# Fitting a minibinder to a leupaxin-like protein

The starting design is a 63-residue minibinder that lays three short strands against strands of its target, a leupaxin-like protein from Macrosteles quadrilineatus (possibly just one domain of it). All structures and binding outcomes here are computed, not measured.

Starting design: QRERVRRIRAIDYAGIVPPPAEPPGYMEILDRKTGKVRVLFAIEIEIDGEYYLQWHEYEYYLQ

Target: MATEQRSDIYQASDVLEICSLCKKPITDTVLAAMGRTWHVDHFTCVKCGASIRESGFYVVAGKPHCADDYKRLYGKKCSACNQLIDKTIYTALDRHWHPSCFVCRRCSNPISTKEFVEKRGIPYCIDCSRR

Residues belong to the binder unless marked as the target's. The first strand pairs with target F116 and E118, the second with target I89 and T91, and the third with target V30 and A32. A proline-rich loop and the fifth strand cover the surface around target Y58.

## The strand pairings and their flanks

Round 1. Is binding lost with R2E, R6K and A14G?

Result: No, it is predicted to be preserved, and the starting design remains the running best. K6 keeps the first strand's backbone hydrogen bond to target F116 and still touches target E118, though without arginine's salt bridge. That bridge therefore looks dispensable. Loop positions 2 and 14 at most graze the target, before or after.

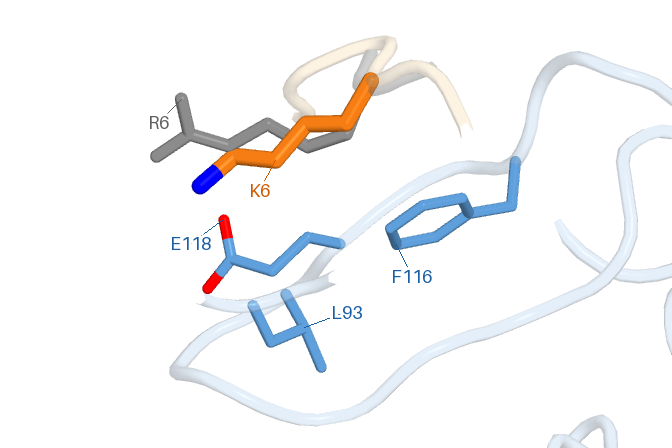
R6K beside target L93, F116 and E118, with the old side chain gray, the new one orange and target residues blue. Only one of the repeated predictions is pictured each time, with dashes for its possible hydrogen bonds; the text counts only contacts that most of the models share.

Round 2. Are I8Y, Y13V and V37W neutral as far as binding goes?

Result: No, they are predicted to be detrimental and are dropped. I8 nestles among target Y90, F102, I111 and F116. Tyrosine adds hydrogen bonds but leaves target I111, perhaps fitting this oily pocket less well. V13 loses the contact with target K76, while position 37 stays off the interface.

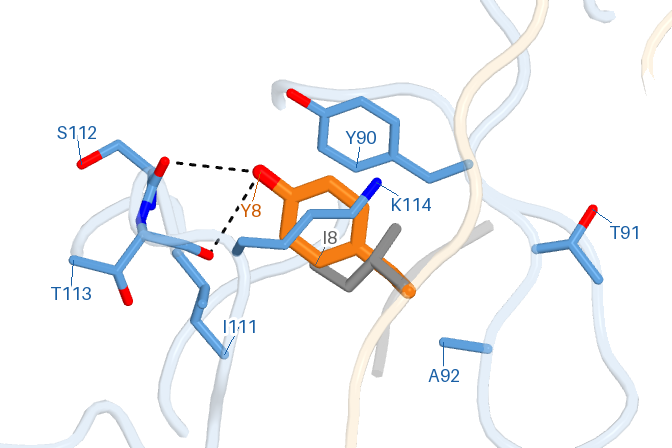
I8Y among target Y90, I111, S112, T113 and K114.

Round 3. Do E3H, V5T and A21S disrupt association with the target?

Result: No, modelled association is about the same, so the running best stands. H3 lies against target V117 and K119 as glutamate does, minus the salt bridge, and T5 retains valine's contact with target E115. Position 21 gives up only a glancing touch on target V59.

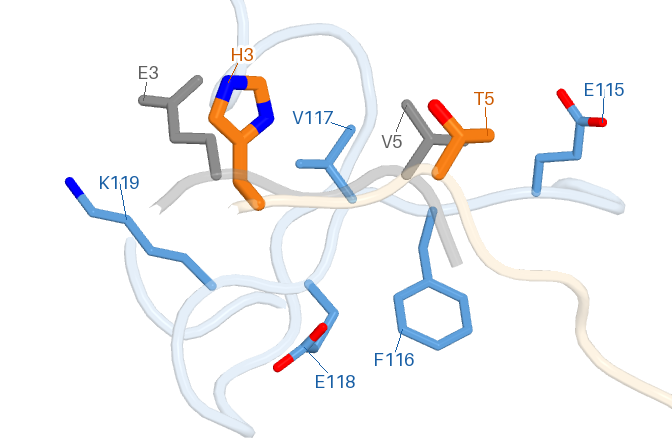
E3H and V5T along target E115 to K119.

Round 4. How do E22S, I29L and W55F affect the thermodynamic favourability of binding?

Result: It goes down in the prediction, and none is kept. W55, on the fifth strand, covers target G56, F57 and Y58 and hydrogen-bonds to the last. Phenylalanine, smaller and without a ring NH, holds none of them steadily. L29 trades target R53 for T29, and S22 bonds to the target backbone at V59 instead of A61, so the blame may be shared.

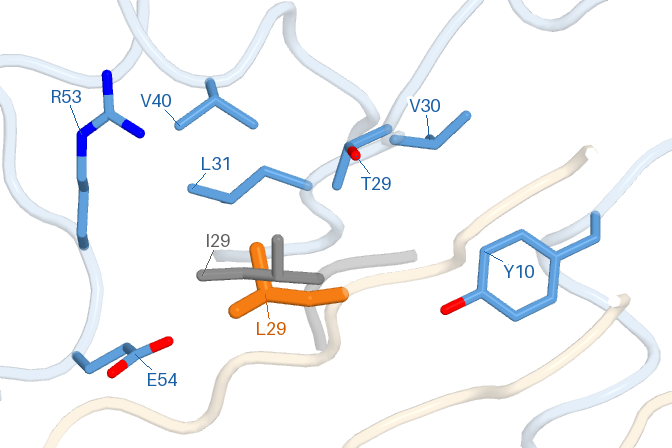
I29L near target T29, L31 and R53.

Round 5. Should we expect I8V, L30E and V37E to leave binding intact, or change it?

Result: Expect a large change for the worse, so the set is discarded. The variant cannot be placed reliably, leaving only the old contacts to reason from. Valine may underfill the pocket at target Y90, F102 and F116, and E30 puts a charge where leucine meets target Y10. V37 has no lasting contact to lose.

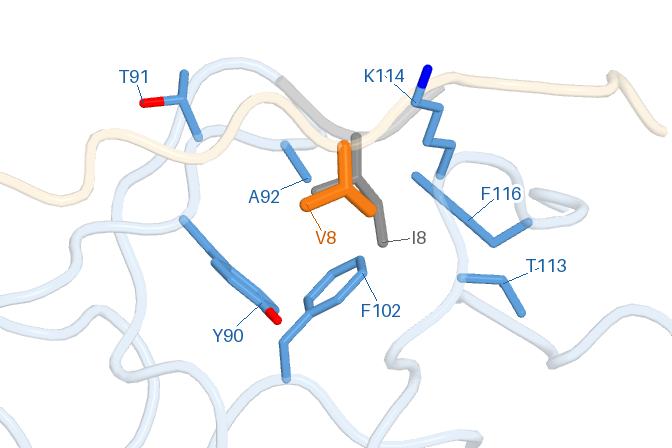
I8V with target Y90, F102, K114 and F116.

## The central surface and the third strand

Round 6. Is binding lost with G25Q and L53T?

Result: No, predicted binding is gained, and this becomes the running best. G25 only brushes target F57, whereas glutamine gives the loop a side chain that lies across target F57 and V59. T53 touches target Y58 just as leucine does. The added coverage is a plausible cause, although neither substitution is tested alone.

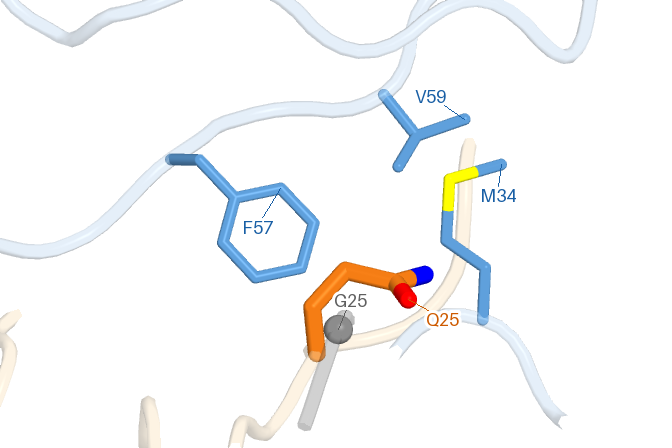
G25Q beside target M34, F57 and V59.

Round 7. Is the combination of R9T, I29W and D31K neutral for binding?

Result: No, it is computed to be severely detrimental and is set aside. No dependable bound structure emerges. Tryptophan may be too bulky for the place I29 occupies against target L31 and R53, and T9 might disturb the pairing with target T91. K31 should remove a repulsion from target D28, but any such benefit fails to rescue the set.

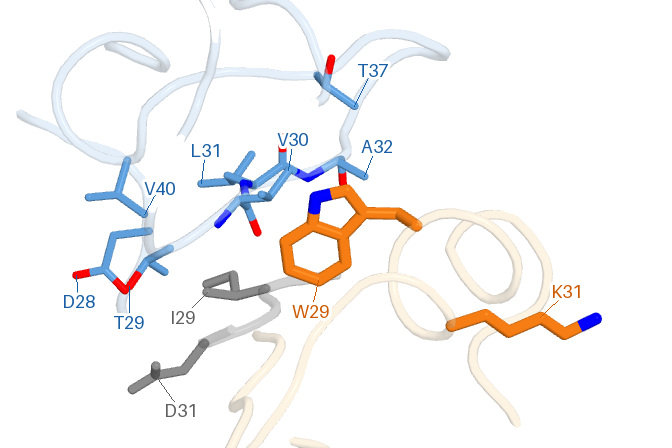
I29W and D31K laid onto the earlier design's pose, near target D28, T29, V30 and L31.

Round 8. Do Q1W, E22D and Q25H disrupt the association?

Result: Yes, modelled association suffers, and the running best is unchanged. E22 rests on target V59 and bonds to the backbone of target G62, while the shorter aspartate holds neither. That loss may outweigh the new contacts H25 makes with target Y58 and the V59 backbone. W1 finds no stable partner.

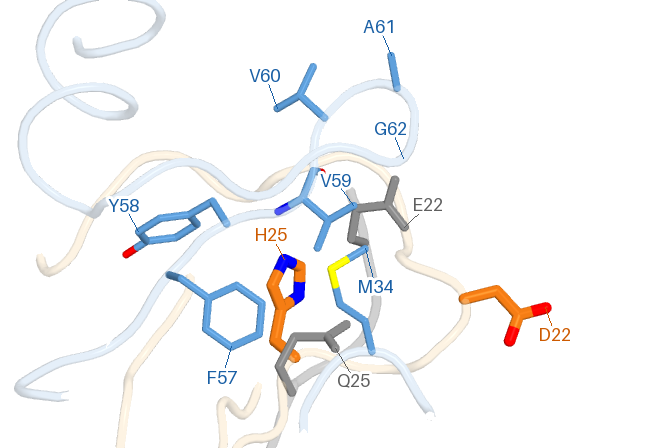
Q25H and E22D along target F57 to G62.

Round 9. What do E28Y, L30V and L40I do to the favourability of binding?

Result: Predicted favourability falls, so they are not carried forward. The third strand keeps its backbone bonds to target A32 and V30, Y28 adds contacts with target S7, D8 and Y10, and V30 also touches target Y10. I40 still meets target S55. These contacts do not explain the decline.

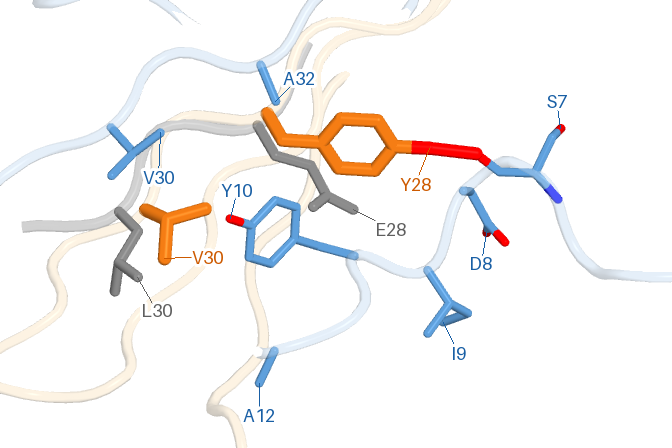
E28Y and L30V with target S7, D8, Y10, V30 and A32.

## The proline-rich loop and the second strand

Round 10. Should we expect G15D, I16P and V17A to leave binding intact, or change it?

Result: Expect a change for the better, and all three enter the running best. Positions 15 and 16 go from almost no contact to a close fit. D15 hydrogen-bonds to target Y58 and lies against target K71. P16 settles among target K71, I85, D86 and I89, with a backbone bond to target K76. A17 keeps only target Y70 of valine's partners. Proline's rigidity and alanine's small size may together help the loop seat itself.

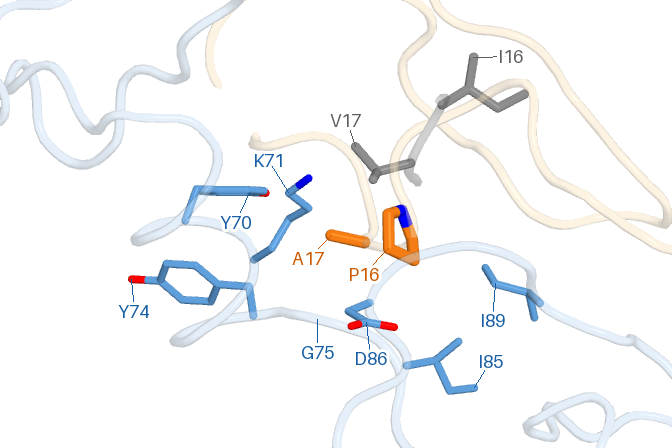
I16P and V17A, with the old binder laid onto the new pose, near target Y70, K71, I85, D86 and I89.

Round 11. Is binding lost with A10E, D12P and Y26S?

Result: Yes, predicted binding declines steeply, and the running best stays. Beforehand, A10 touches target Y90, D12 touches target T88, and Y26 skims target A32, A33 and F57. The variant has no trustworthy placement. Proline might distort the end of the second strand, but this round cannot separate the three effects.

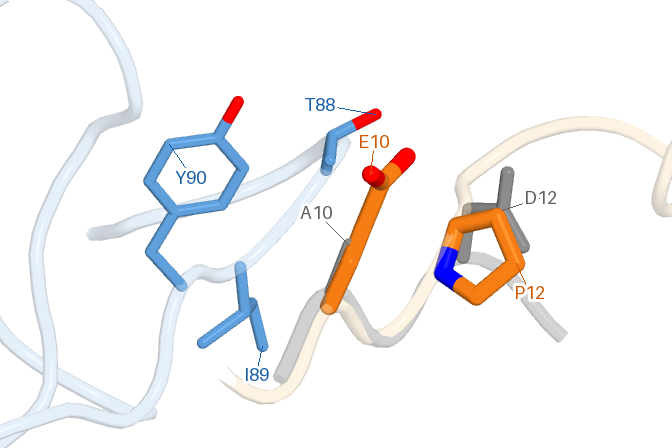
A10E and D12P beside target T88, I89 and Y90.

Round 12. Are A10E and D12P neutral when joined by F41Y instead?

Result: No, the set is predicted to be detrimental and is dropped. E10 reaches target T88 as well as Y90, but P12 nearly lets go of target T88. Farther along, P16 loses target K71 and its backbone bond to target K76, suggesting that a disturbance travels into the loop. Position 41 makes no persistent contact either way.

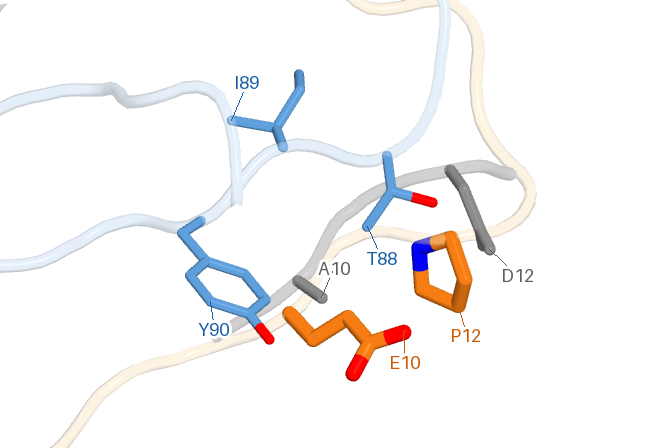
A10E and D12P against target residues T88 to Y90.

Round 13. Do D15Y, P16V and K33N disrupt association with the target?

Result: Yes, computed association weakens, and none is retained. Neither Y15 nor V16 engages the target steadily, so the hydrogen bond to target Y58 and proline's whole set of contacts disappear. K33 has only a faint touch on target D28 to lose, which makes positions 15 and 16 the likelier cause.

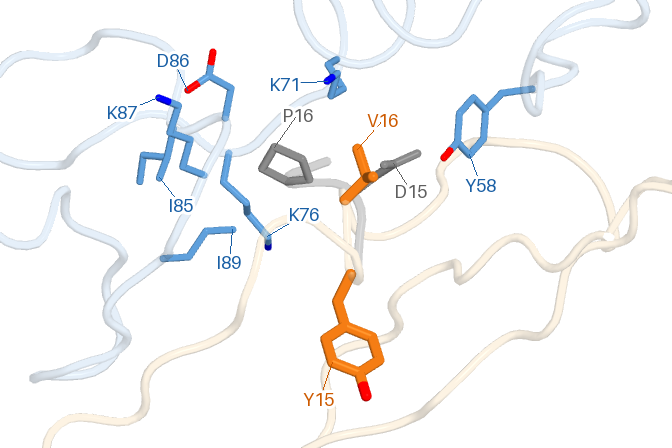
P16V and D15Y with target Y58, K71, K76, I85, D86 and I89.

## Around the third, fourth and fifth strands

Round 14. How is the favourability of binding affected by Y26W, D31E and W55S?

Result: It drops sharply in the prediction, and the variant is discarded. With no reliable complex to inspect, we can only infer why. Serine cannot cover target G56 and F57 as tryptophan does, W26 adds bulk at the rim of the interface, and E31 retains a negative charge at the position nearest target D28's own.

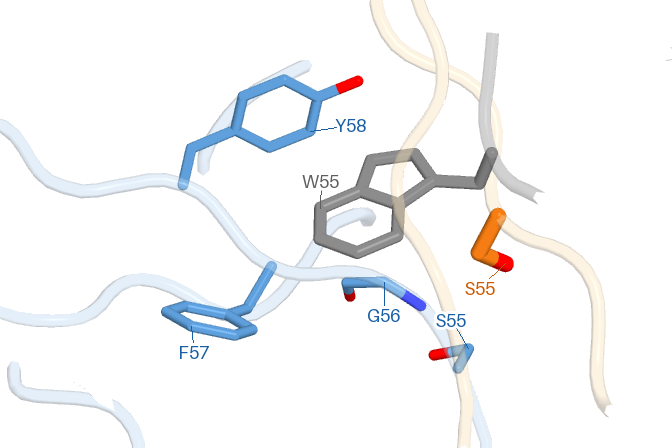
W55S laid onto the earlier design's pose, beside target S55 to Y58.

Round 15. Should we expect binding to stay intact with P20L, E28H and K33R, or to change?

Result: Expect a change for the worse, which leaves the running best in place. P20 sits against target Y58 and Y70, and leucine holds neither. P16 also loses its hold on target K71 and its bond to target K76, as though P20 braces the loop. H28 picks up target S7 and Y10, while R33 finds no lasting partner.

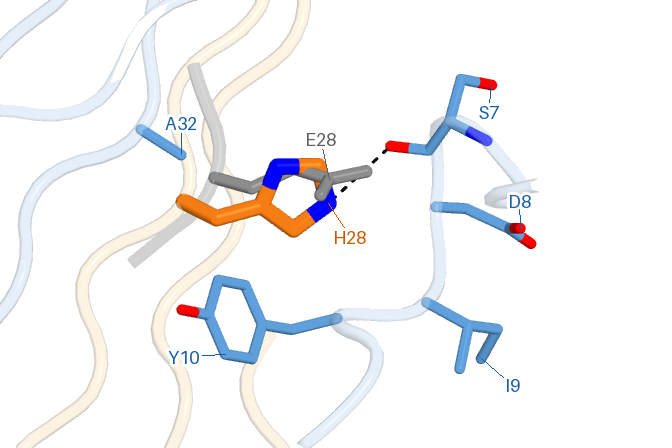
E28H near target S7, Y10 and A32.

Round 16. Is binding lost with P16A, E28Y and W55Y?

Result: Yes, predicted binding declines greatly, and the set is rejected. A16 keeps target K76 and I89 but gives up target K71, I85 and D86, and D15 and P20 also shed contacts. Y55 still covers target G56 and F57, and Y28 spreads over target S7 to Y10. A looser loop may contribute, but the contacts hardly account for so large a fall.

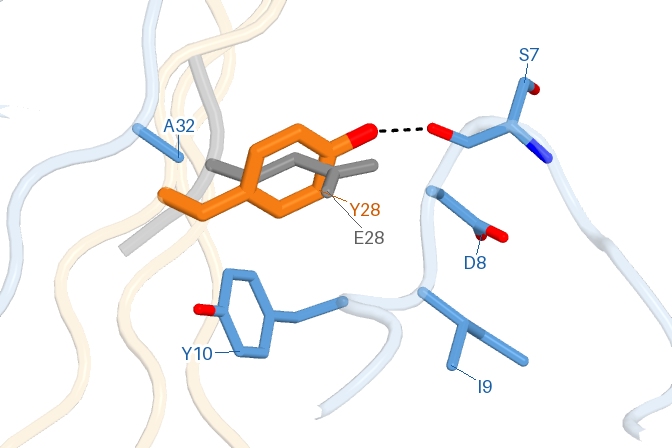
E28Y with target S7, D8, I9, Y10 and A32.

Round 17. Are A10E, Y26S and E44I neutral as far as binding goes?

Result: No, they are predicted to be beneficial and join the running best. E10 adds target T88 to alanine's contact with target Y90, and R38 gains a bond to the backbone of target E54. S26 stays marginal and I44 stays off the interface, so the source of the gain is unclear. Since A10E and Y26S are tolerated here, suspicion for rounds 11 and 12 falls on D12P.

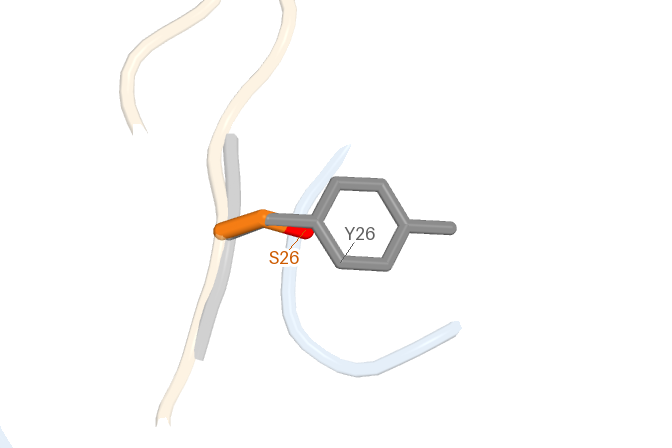
Y26S, with no target residue close enough to be drawn.

## The whole interface

The overall best design carries A10E, G15D, I16P, V17A, G25Q, Y26S, E44I and L53T. It is predicted to bind far better than the start, and its interface is modelled with confidence.

Final design: QRERVRRIREIDYADPAPPPAEPPQSMEILDRKTGKVRVLFAIIIEIDGEYYTQWHEYEYYLQ

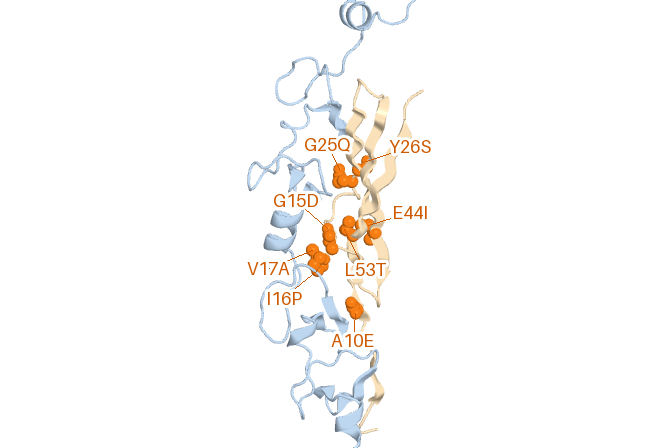
The final complex, with the target pale blue, the binder pale orange and side chains that differ from the start as orange spheres.

What does this target want from a binder? Substitutions always arrive in groups here, so each preference is an inference. The predictions favour three paired strands anchored by hydrophobic side chains: isoleucine at 8 in the pocket of target Y90, F102, I111 and F116, and M27 and I29 against target L31. Across target F57 to V59, they favour tryptophan at 55 and the long polar side chains of E22 and Q25. In the loop, they favour a hydrogen-bonding aspartate at 15, rigid prolines at 16 and 20, and a small residue at 17.

The salt bridges from positions 3 and 6 appear optional. The predictions argue against proline at 12, resizing I8, and replacing I29, L30 or W55. They also give no support to an aromatic ring at 28, which adds contacts each time yet appears only in variants expected to bind worse.